# Mutating a nanobody against Csx3

The target was the bacterial CRISPR-associated protein Csx3.

Target sequence: MQNKIEIDLSNIFKTISCTNAKLSDLDQYIDMVLEQAGEGNEITLTGAAPIWLYLKIAHALHGKAKRLLYSAPGQGISDFEVFNHDPN

Starting nanobody, numbered sequentially along the chain: QVQLQESGGGLVQAGGSLRLSCAVSGSTLSNYYPGWYRQAPGKQREFVASISRRGRTHYRDSVKGRFTISRDNAKNTVYLQMNSLKPEDTAVYYCNALFTGRTYTTTTEPYWGQGTQVTVSS

Folding the sequences together gives this model.
């Protein structure tokens, strides 16, 4: 059974780095996201966070998540699919 | 209803050791990614150490080799062993816990303790 999990990247980096996201903390951000995401689940990424963090996190999830979506914070846009390893 | 309570702070001479504890109540520690943070007067709070549910640890560079974070899920407690303490380590130390469960939430703030003072005299 797959779970649907939403991960707010602003919560991740603000907790770890206390203010701004720092590239030197990237391994810790990835570790925390992968712990929340588990394996084979549907993951939605959201939150006000730097573009570089989104890119790094999406890359790290590629081998773990079955499906990845993005939810645009405050934009009124429907979630959209970043990747799906089982697109049928 | 989740509460974090730090203990074990105090005054110690440089080179000394302290062990901080963070007791979790109202929930099960195994669902969380805990960490230790510190704040010295006039400075922003800074990361010290964290430990994942699977035991993977991260440390601020300035404390690597001197501090050790651990967790005991059976006792619902997170620890920070601080060795070779320096005056620069003087701060209020806070534990926190970020929920890592698989339930959907729209906004997740970490739970924070009240802090424990660590003072390292030269």
């Amino acid at each position: 059974m797959q779970n649907k999990i939403e991960i707010d990247l602003s919560n991740i980096f603000k907790t770890i780095s206390c203010t701004n996201a720092k590239l030197s903390d990237l391994d810790q951000y990835i570790d925390m996201v992968l712990e929340q995401a588990g394996e084979g689940n549907e993951i939605t990424l959201t939150g006000a966070a730097p573009i570089w963090l989104y890119l790094k996190i999406a890359h790290a999830l590629h081998g773990k998540a079955k499906r990845l979506l993005y939810s645009a914070p405050g934009q009124g846009i429907s979630d959209f699919e970043v990747f799906n390893h089982d697109p049928n | 209803q989740v509460q974090l309570q730090e203990s074990g702070g105090g005054l110690v001479q440089a080179g000394g050791s302290l062990r901080l504890s963070c007791a979790v109540s109202g929930s099960t520690l195994s669902n969380y990614y805990p960490g230790w943070y510190r704040q010295a007067p006039g400075k922003q709070r800074e990361f010290v150490a964290s430990i994942s549910r699977r035991g993977r640890t991260h440390y601020r560079d300035s404390v690597k080799g001197r501090f050790t974070i651990s967790r005991d899920n059976a006792k619902n407690t997170v620890y920070l062993q601080m060795n070779s303490l320096k005056p620069e380590d003087t701060a209020v130390y806070y534990c926190n816990a970020l929920f890592t469960g698989r339930t959907y939430t729209t906004t997740t703030e970490p739970y924070w303790g009240q802090g424990t003072q660590v003072t390292v005299s030269s």

All structures here are computer models of the complex, and the binding outcomes are predictions, not measurements.

Design 1. We began with Ser50→Tyr + Ser52→Asp in the nanobody's CDR2, and the pair ranked far worse than the start. Ser50 had hydrogen-bonded to the target's Gln28, and Ser52 had rested against its Glu35. Afterward, the model could not place the nanobody reliably. Crowding by the tyrosine or repulsion between the acids might explain this, but the two cannot be separated. The start remained our template, the best design so far.

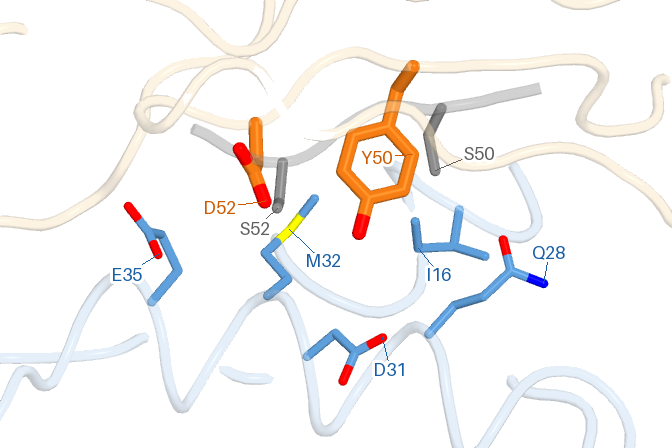
Ser50→Tyr + Ser52→Asp near target Gln28, Asp31 and Glu35, with old side chains gray, new ones orange and target residues blue. Dashes in these pictures mark polar contacts in a single prediction; some don't hold up in repeat predictions, and the text doesn't count them.

Design 2. Arg102→Gly, in CDR3, was predicted to strengthen binding. The arginine had only brushed the target's Asn3, Gly38 and Asn41. Glycine made no consistent contact, and framework Tyr37 lost its hydrogen bond to the backbone of target Thr15. These contacts do not explain the gain, though glycine may have let the loop settle more easily. This became the template.

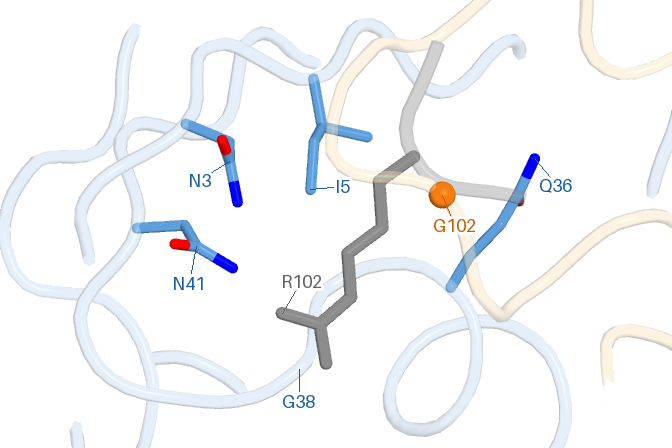
Arg102→Gly with target Asn3, Gly38 and Asn41.

Design 3. With His58→Tyr in CDR2, we had a better predicted binder. Histidine had leaned on Asp27 and Gln28 of a target helix and hydrogen-bonded to its Asp31. Tyrosine did the same and also lay against Asp31, while the backbone of nanobody Arg54 gained a hydrogen bond to target Glu35. The larger ring probably covered the helix more fully. We carried Tyr58 forward.

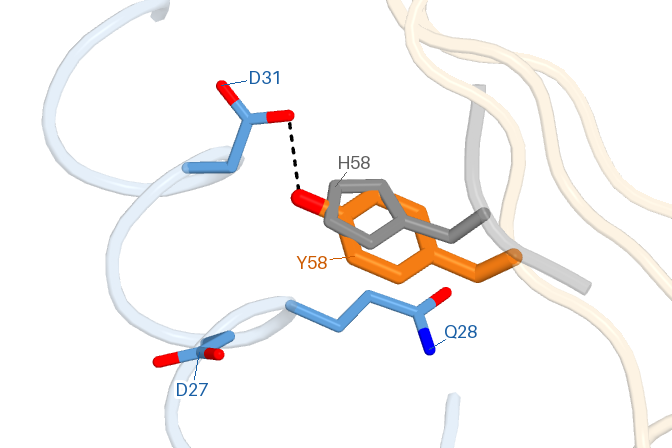
His58→Tyr with target Asp27, Gln28 and Asp31.

Design 4. Nearby in CDR2, Arg56→Tyr was predicted to weaken binding. In this template arginine only grazed target Asp31, as did its replacement. Nanobody Arg53 gained a hydrogen bond to the backbone of target Glu35, but Tyr58 lost contact with target Asp27. Removing a positive charge beside an acidic helix may have been the cost. Arg56 stayed.

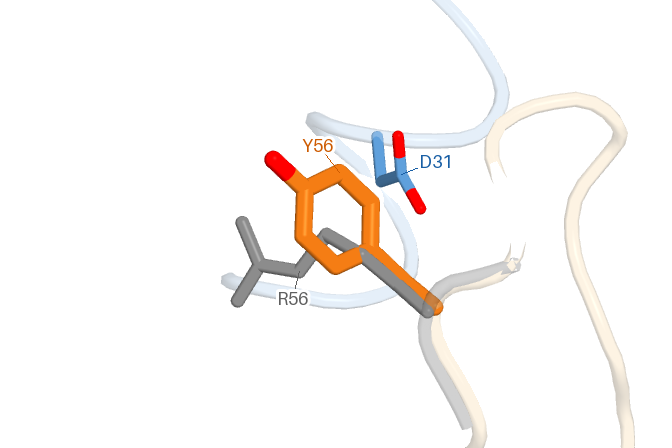
Arg56→Tyr with target Asp31.

Design 5. The CDR3 mutation Tyr104→Glu ranked worse than the template. Tyrosine had skimmed Asn3 on the target's N-terminal strand, and glutamate skimmed Lys4 and Ile5 instead, without forming a salt bridge to the lysine. Such faint contacts offer no clear reason for the decline. The template was unchanged.

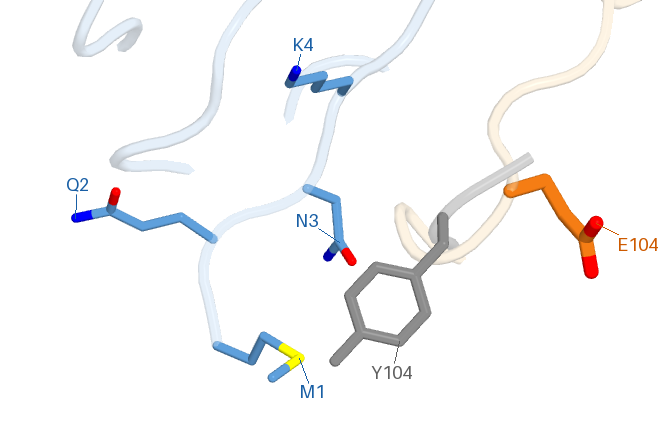
Tyr104→Glu with target Asn3 and Lys4.

Design 6. The opposite charge, Tyr104→Lys, left predicted binding about the same. Lysine traded a light touch on target Asn3 for one on Ile5. Nanobody Phe47 gained contact with target Ile16, and the Phe99 backbone hydrogen-bonded to target Gln36. However, the template's hydrogen bonds from Tyr33 to target Asp31 and from the Gly102 backbone to target Asn3 disappeared. Gains and losses may have cancelled, and we kept the template.

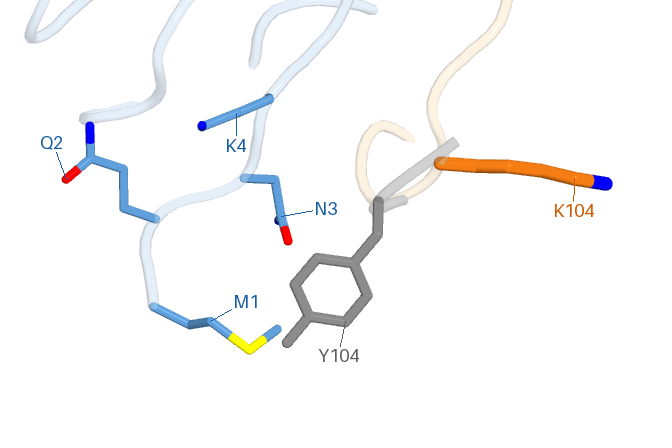
Tyr104→Lys with target Asn3 and Lys4.

Design 7. Further along CDR3, Glu109→Thr made no real difference to the ranking. Glutamate had hardly reached target Asn11, whereas threonine hydrogen-bonded to it. Nanobody Tyr37 also gained contact with target Cys18, and Arg53 formed a salt bridge with target Glu35. Added contacts evidently did not guarantee a better prediction, and the mutation was not retained.

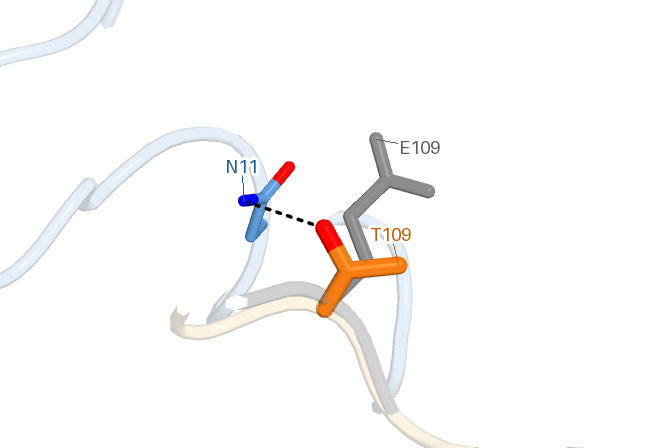
Glu109→Thr with target Asn11.

Design 8. In CDR1, Tyr33→Trp was predicted to stabilize the complex. Both rings lay across the target's Asp31, Met32 and Glu35, although tryptophan gave up the hydrogen bond to Asp31. Nanobody Arg56 gained a salt bridge to that aspartate and Tyr37 met target Cys18, while Tyr58 lost touch with target Asp27. Broad coverage of the methionine and its neighbors seems to have mattered more than the hydroxyl. This was the new template.

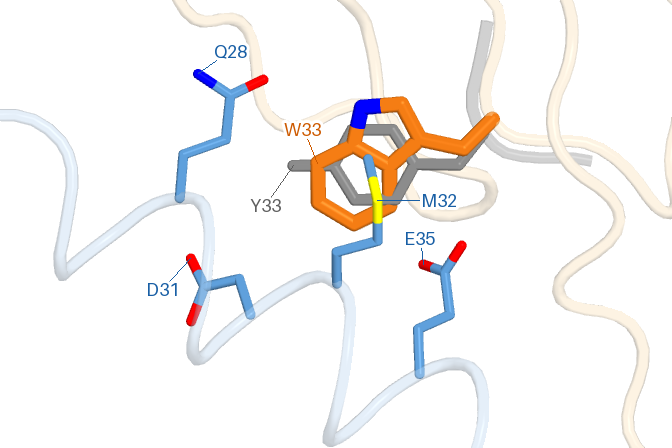
Tyr33→Trp with target Asp31, Met32 and Glu35.

Design 9. Thr100→Lys, in CDR3, made the nanobody far less likely to bind, by the model. Threonine had nestled against target Glu35 and Gln36 and hydrogen-bonded to the glutamate. Lysine held no lasting contact, despite its complementary charge. The site probably suited a short polar side chain better than a long, flexible one. Thr100 stayed.

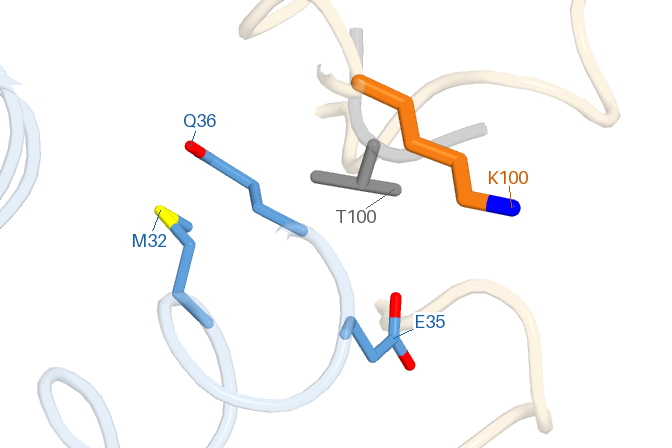
Thr100→Lys with target Glu35 and Gln36.

Design 10. Tyr104→Glu, now on the Trp33 template, ranked about level with it. Either side chain made only glancing contact with target Asn3 and Lys4. The penalty seen in design 5 did not recur, so it may have depended on the surrounding sequence. The template stood.

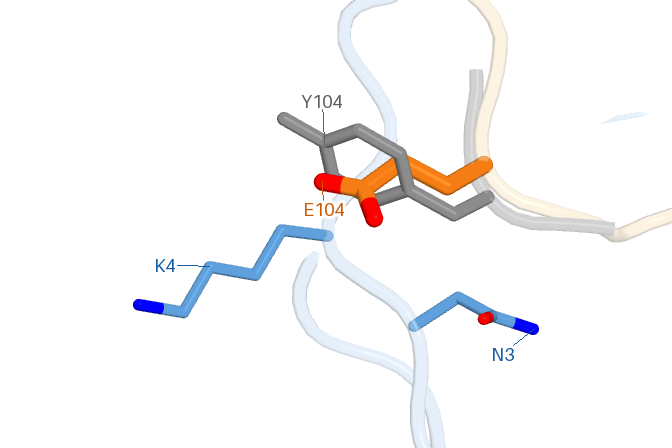
Tyr104→Glu on the Trp33 template, with target Asn3 and Lys4.

Design 11. Combining Tyr104→Glu + Pro110→Ser in CDR3 left predicted binding essentially unchanged. Glu104 now sat against target Asn3 and hydrogen-bonded to it through the backbone. Serine gave up the proline's contact with target Thr15, and nanobody Tyr37 lost both its hydrogen bond to the Thr15 backbone and its contact with Cys18. The gain at one site may have offset losses at the other. Neither mutation was kept.

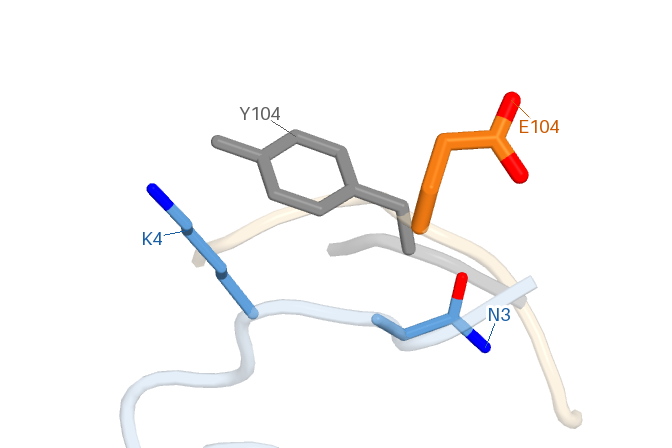
Tyr104→Glu with target Asn3 and Lys4.

Design 12. Another CDR3 pair, Leu98→Met + Tyr104→Thr, gave a better predicted binder. Leucine had touched target Met32, while methionine reached both Met32 and Thr15, linking two target helices. Thr104 stayed at the fringe, just brushing target Asn3, Lys4 and Ile5. The longer nonpolar reach at 98 is a plausible explanation, but neither mutation was tested alone. Both entered the template.

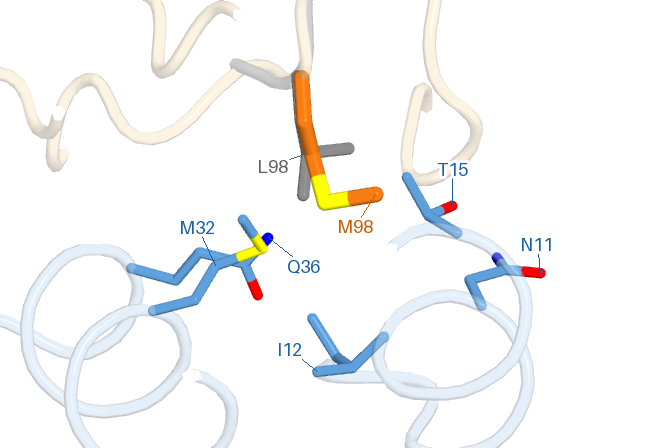
Leu98→Met with target Thr15 and Met32.

Design 13. Back in CDR1, Trp33→Ile ranked far worse. Isoleucine still met target Met32 and Glu35 but no longer covered Asp31, and nanobody Thr100 lost its hydrogen bond to Glu35. Taken with the tyrosine result, this suggests the site needed a broad aromatic face, and that hydrophobicity alone was not enough. We kept Trp33.

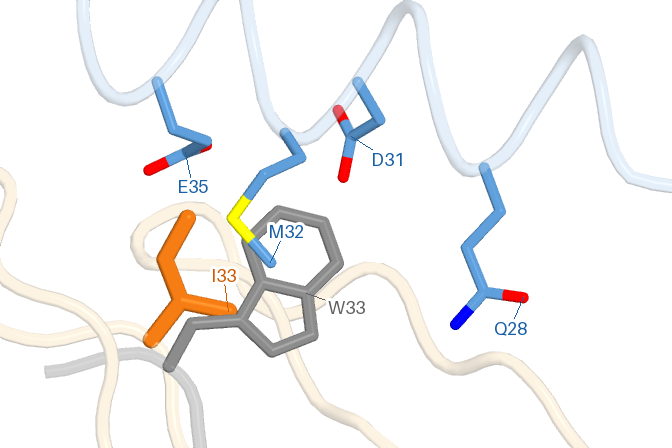
Trp33→Ile with target Asp31, Met32 and Glu35.

Design 14. The CDR2 mutation Tyr58→Arg was predicted to weaken binding sharply. Tyrosine had lain on target Gln28 and Asp31, hydrogen-bonding to the latter. Arginine touched Asp27 and Gln28 and formed a salt bridge with Asp31, but nanobody Ser50 lost its hydrogen bond to Gln28. Charge pairing apparently could not replace a ring here. Tyr58 remained.

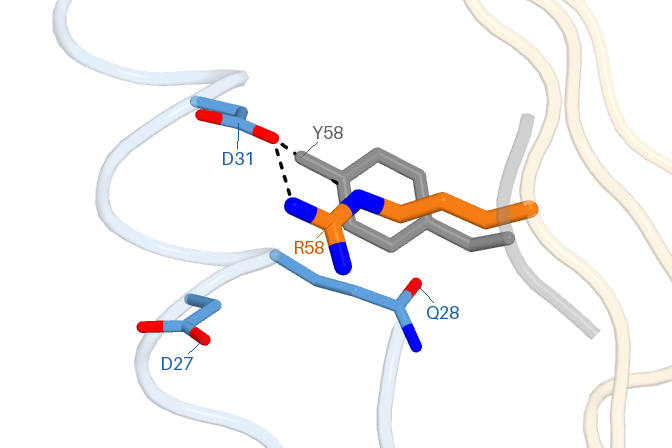
Tyr58→Arg with target Asp27, Gln28 and Asp31.

Design 15. Ser52→Arg, also in CDR2, produced a much poorer predicted binder. In this template serine scarcely met target Glu35. Arginine pressed against target Asp31 and formed salt bridges with both acids, yet the hydrogen bond from nanobody Thr100 to Glu35 vanished. The long side chain may have crowded the site or drawn Glu35 away from the threonine. Ser52 was retained.

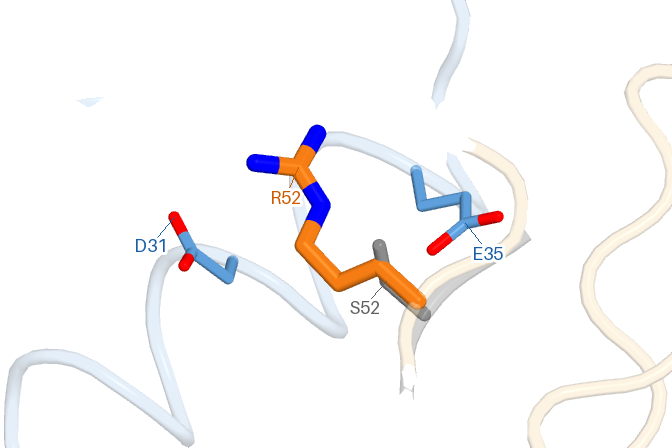
Ser52→Arg with target Asp31 and Glu35.

Design 16. Arg53→Tyr + Thr108→Ile, in CDR2 and CDR3 respectively, were together predicted to destabilize the complex greatly. Tyrosine preserved the arginine's contact and backbone hydrogen bond with target Glu35. Position 108 remained marginal, grazing target Asn11 and Gln36 in place of Asp8 and Asn11. Meanwhile, nanobody Thr100 lost its hydrogen bond to Glu35 and its contact with Gln36. That may explain the drop, though we cannot say which mutation caused it. Both were set aside.

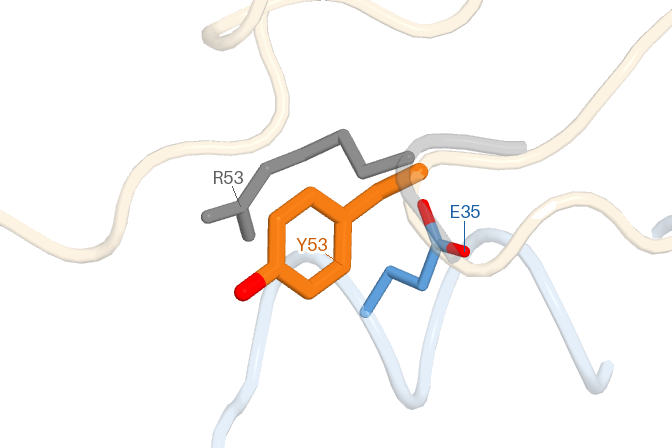
Arg53→Tyr with target Glu35.

Design 17. With Thr100→Lys + Gly102→Asn in CDR3, the nanobody was much less likely to bind, by the model. Lysine again gave up the threonine's hold on target Glu35 and Gln36. Asparagine lost the glycine's backbone hydrogen bond to target Asn3 and only brushed Ile5. Lysine alone had caused a large drop in design 9, so it may have sufficed here, and the asparagine's effect is unknown. The template was unchanged.

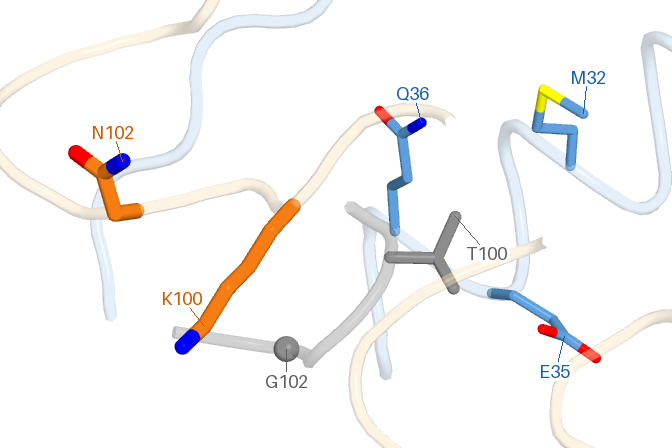
Thr100→Lys + Gly102→Asn with target Met32, Glu35 and Gln36.

Design 18. Tyr58→Trp, in CDR2, ranked about the same as the template. Tryptophan covered target Asp27 as well as Gln28 and Asp31, but lacked the tyrosine's hydrogen bond to Asp31. The extra surface may have balanced the missing bond, consistent with a preference for a large aromatic ring. We kept Tyr58.

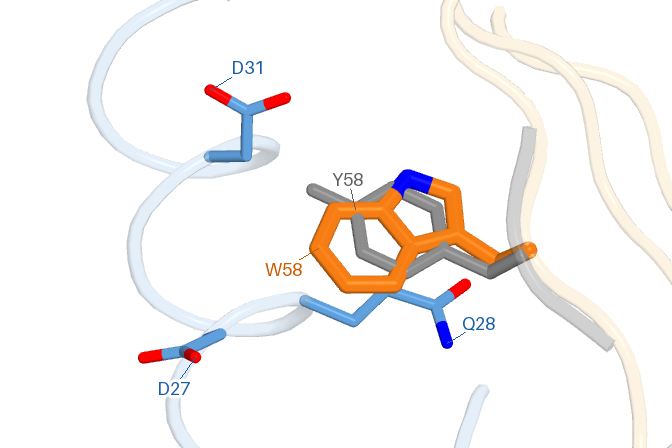
Tyr58→Trp with target Asp27, Gln28 and Asp31.

The best overall was design 12, which carried Tyr33→Trp + His58→Tyr + Leu98→Met + Arg102→Gly + Tyr104→Thr. It ranked far better than the start, and its interface was modeled with confidence.

Final sequence: QVQLQESGGGLVQAGGSLRLSCAVSGSTLSNYWPGWYRQAPGKQREFVASISRRGRTYYRDSVKGRFTISRDNAKNTVYLQMNSLKPEDTAVYYCNAMFTGGTTTTTTEPYWGQGTQVTVSS

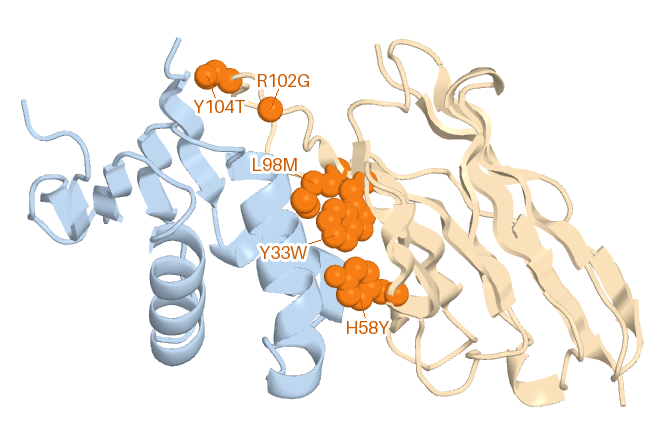
The whole final complex, with the target pale blue, the nanobody pale orange and side chains that differ from the start as orange spheres.

What, then, did this target want? The predictions favored aromatic coverage of its helix from Asp27 to Gln36. That meant tryptophan at nanobody position 33, over Asp31, Met32 and Glu35, and tyrosine or tryptophan at 58, over Gln28 and Asp31. They also favored small polar residues close by: serine at 50, bonded to Gln28, serine at 52, and especially threonine at 100. Its hydrogen bond to Glu35 was lost in several of the poorest designs. Arginine was preferred to tyrosine at 56, where it could pair with Asp31.

Around that core, nanobody Phe47 rested on target Gln28, the backbones of Arg53 and Phe99 bonded to Glu35 and Gln36, and Tyr37 and Pro110 met the neighboring helix at Thr15. Flexible, nonpolar Met98 spanned both helices, although its predicted benefit was seen only together with Thr104. Glycine was favored over arginine at 102, while 104 and 109 showed no consistent preference.

The predictions argued against replacing the ring at 33 with a smaller aliphatic side chain, and against adding positive charge simply because the helix is acidic. Arginine at 52 or 58 and lysine at 100 all ranked far worse, even when new salt bridges formed. By the model, this surface favored a close fit that preserved the hydrogen bonds to Gln28 and Glu35.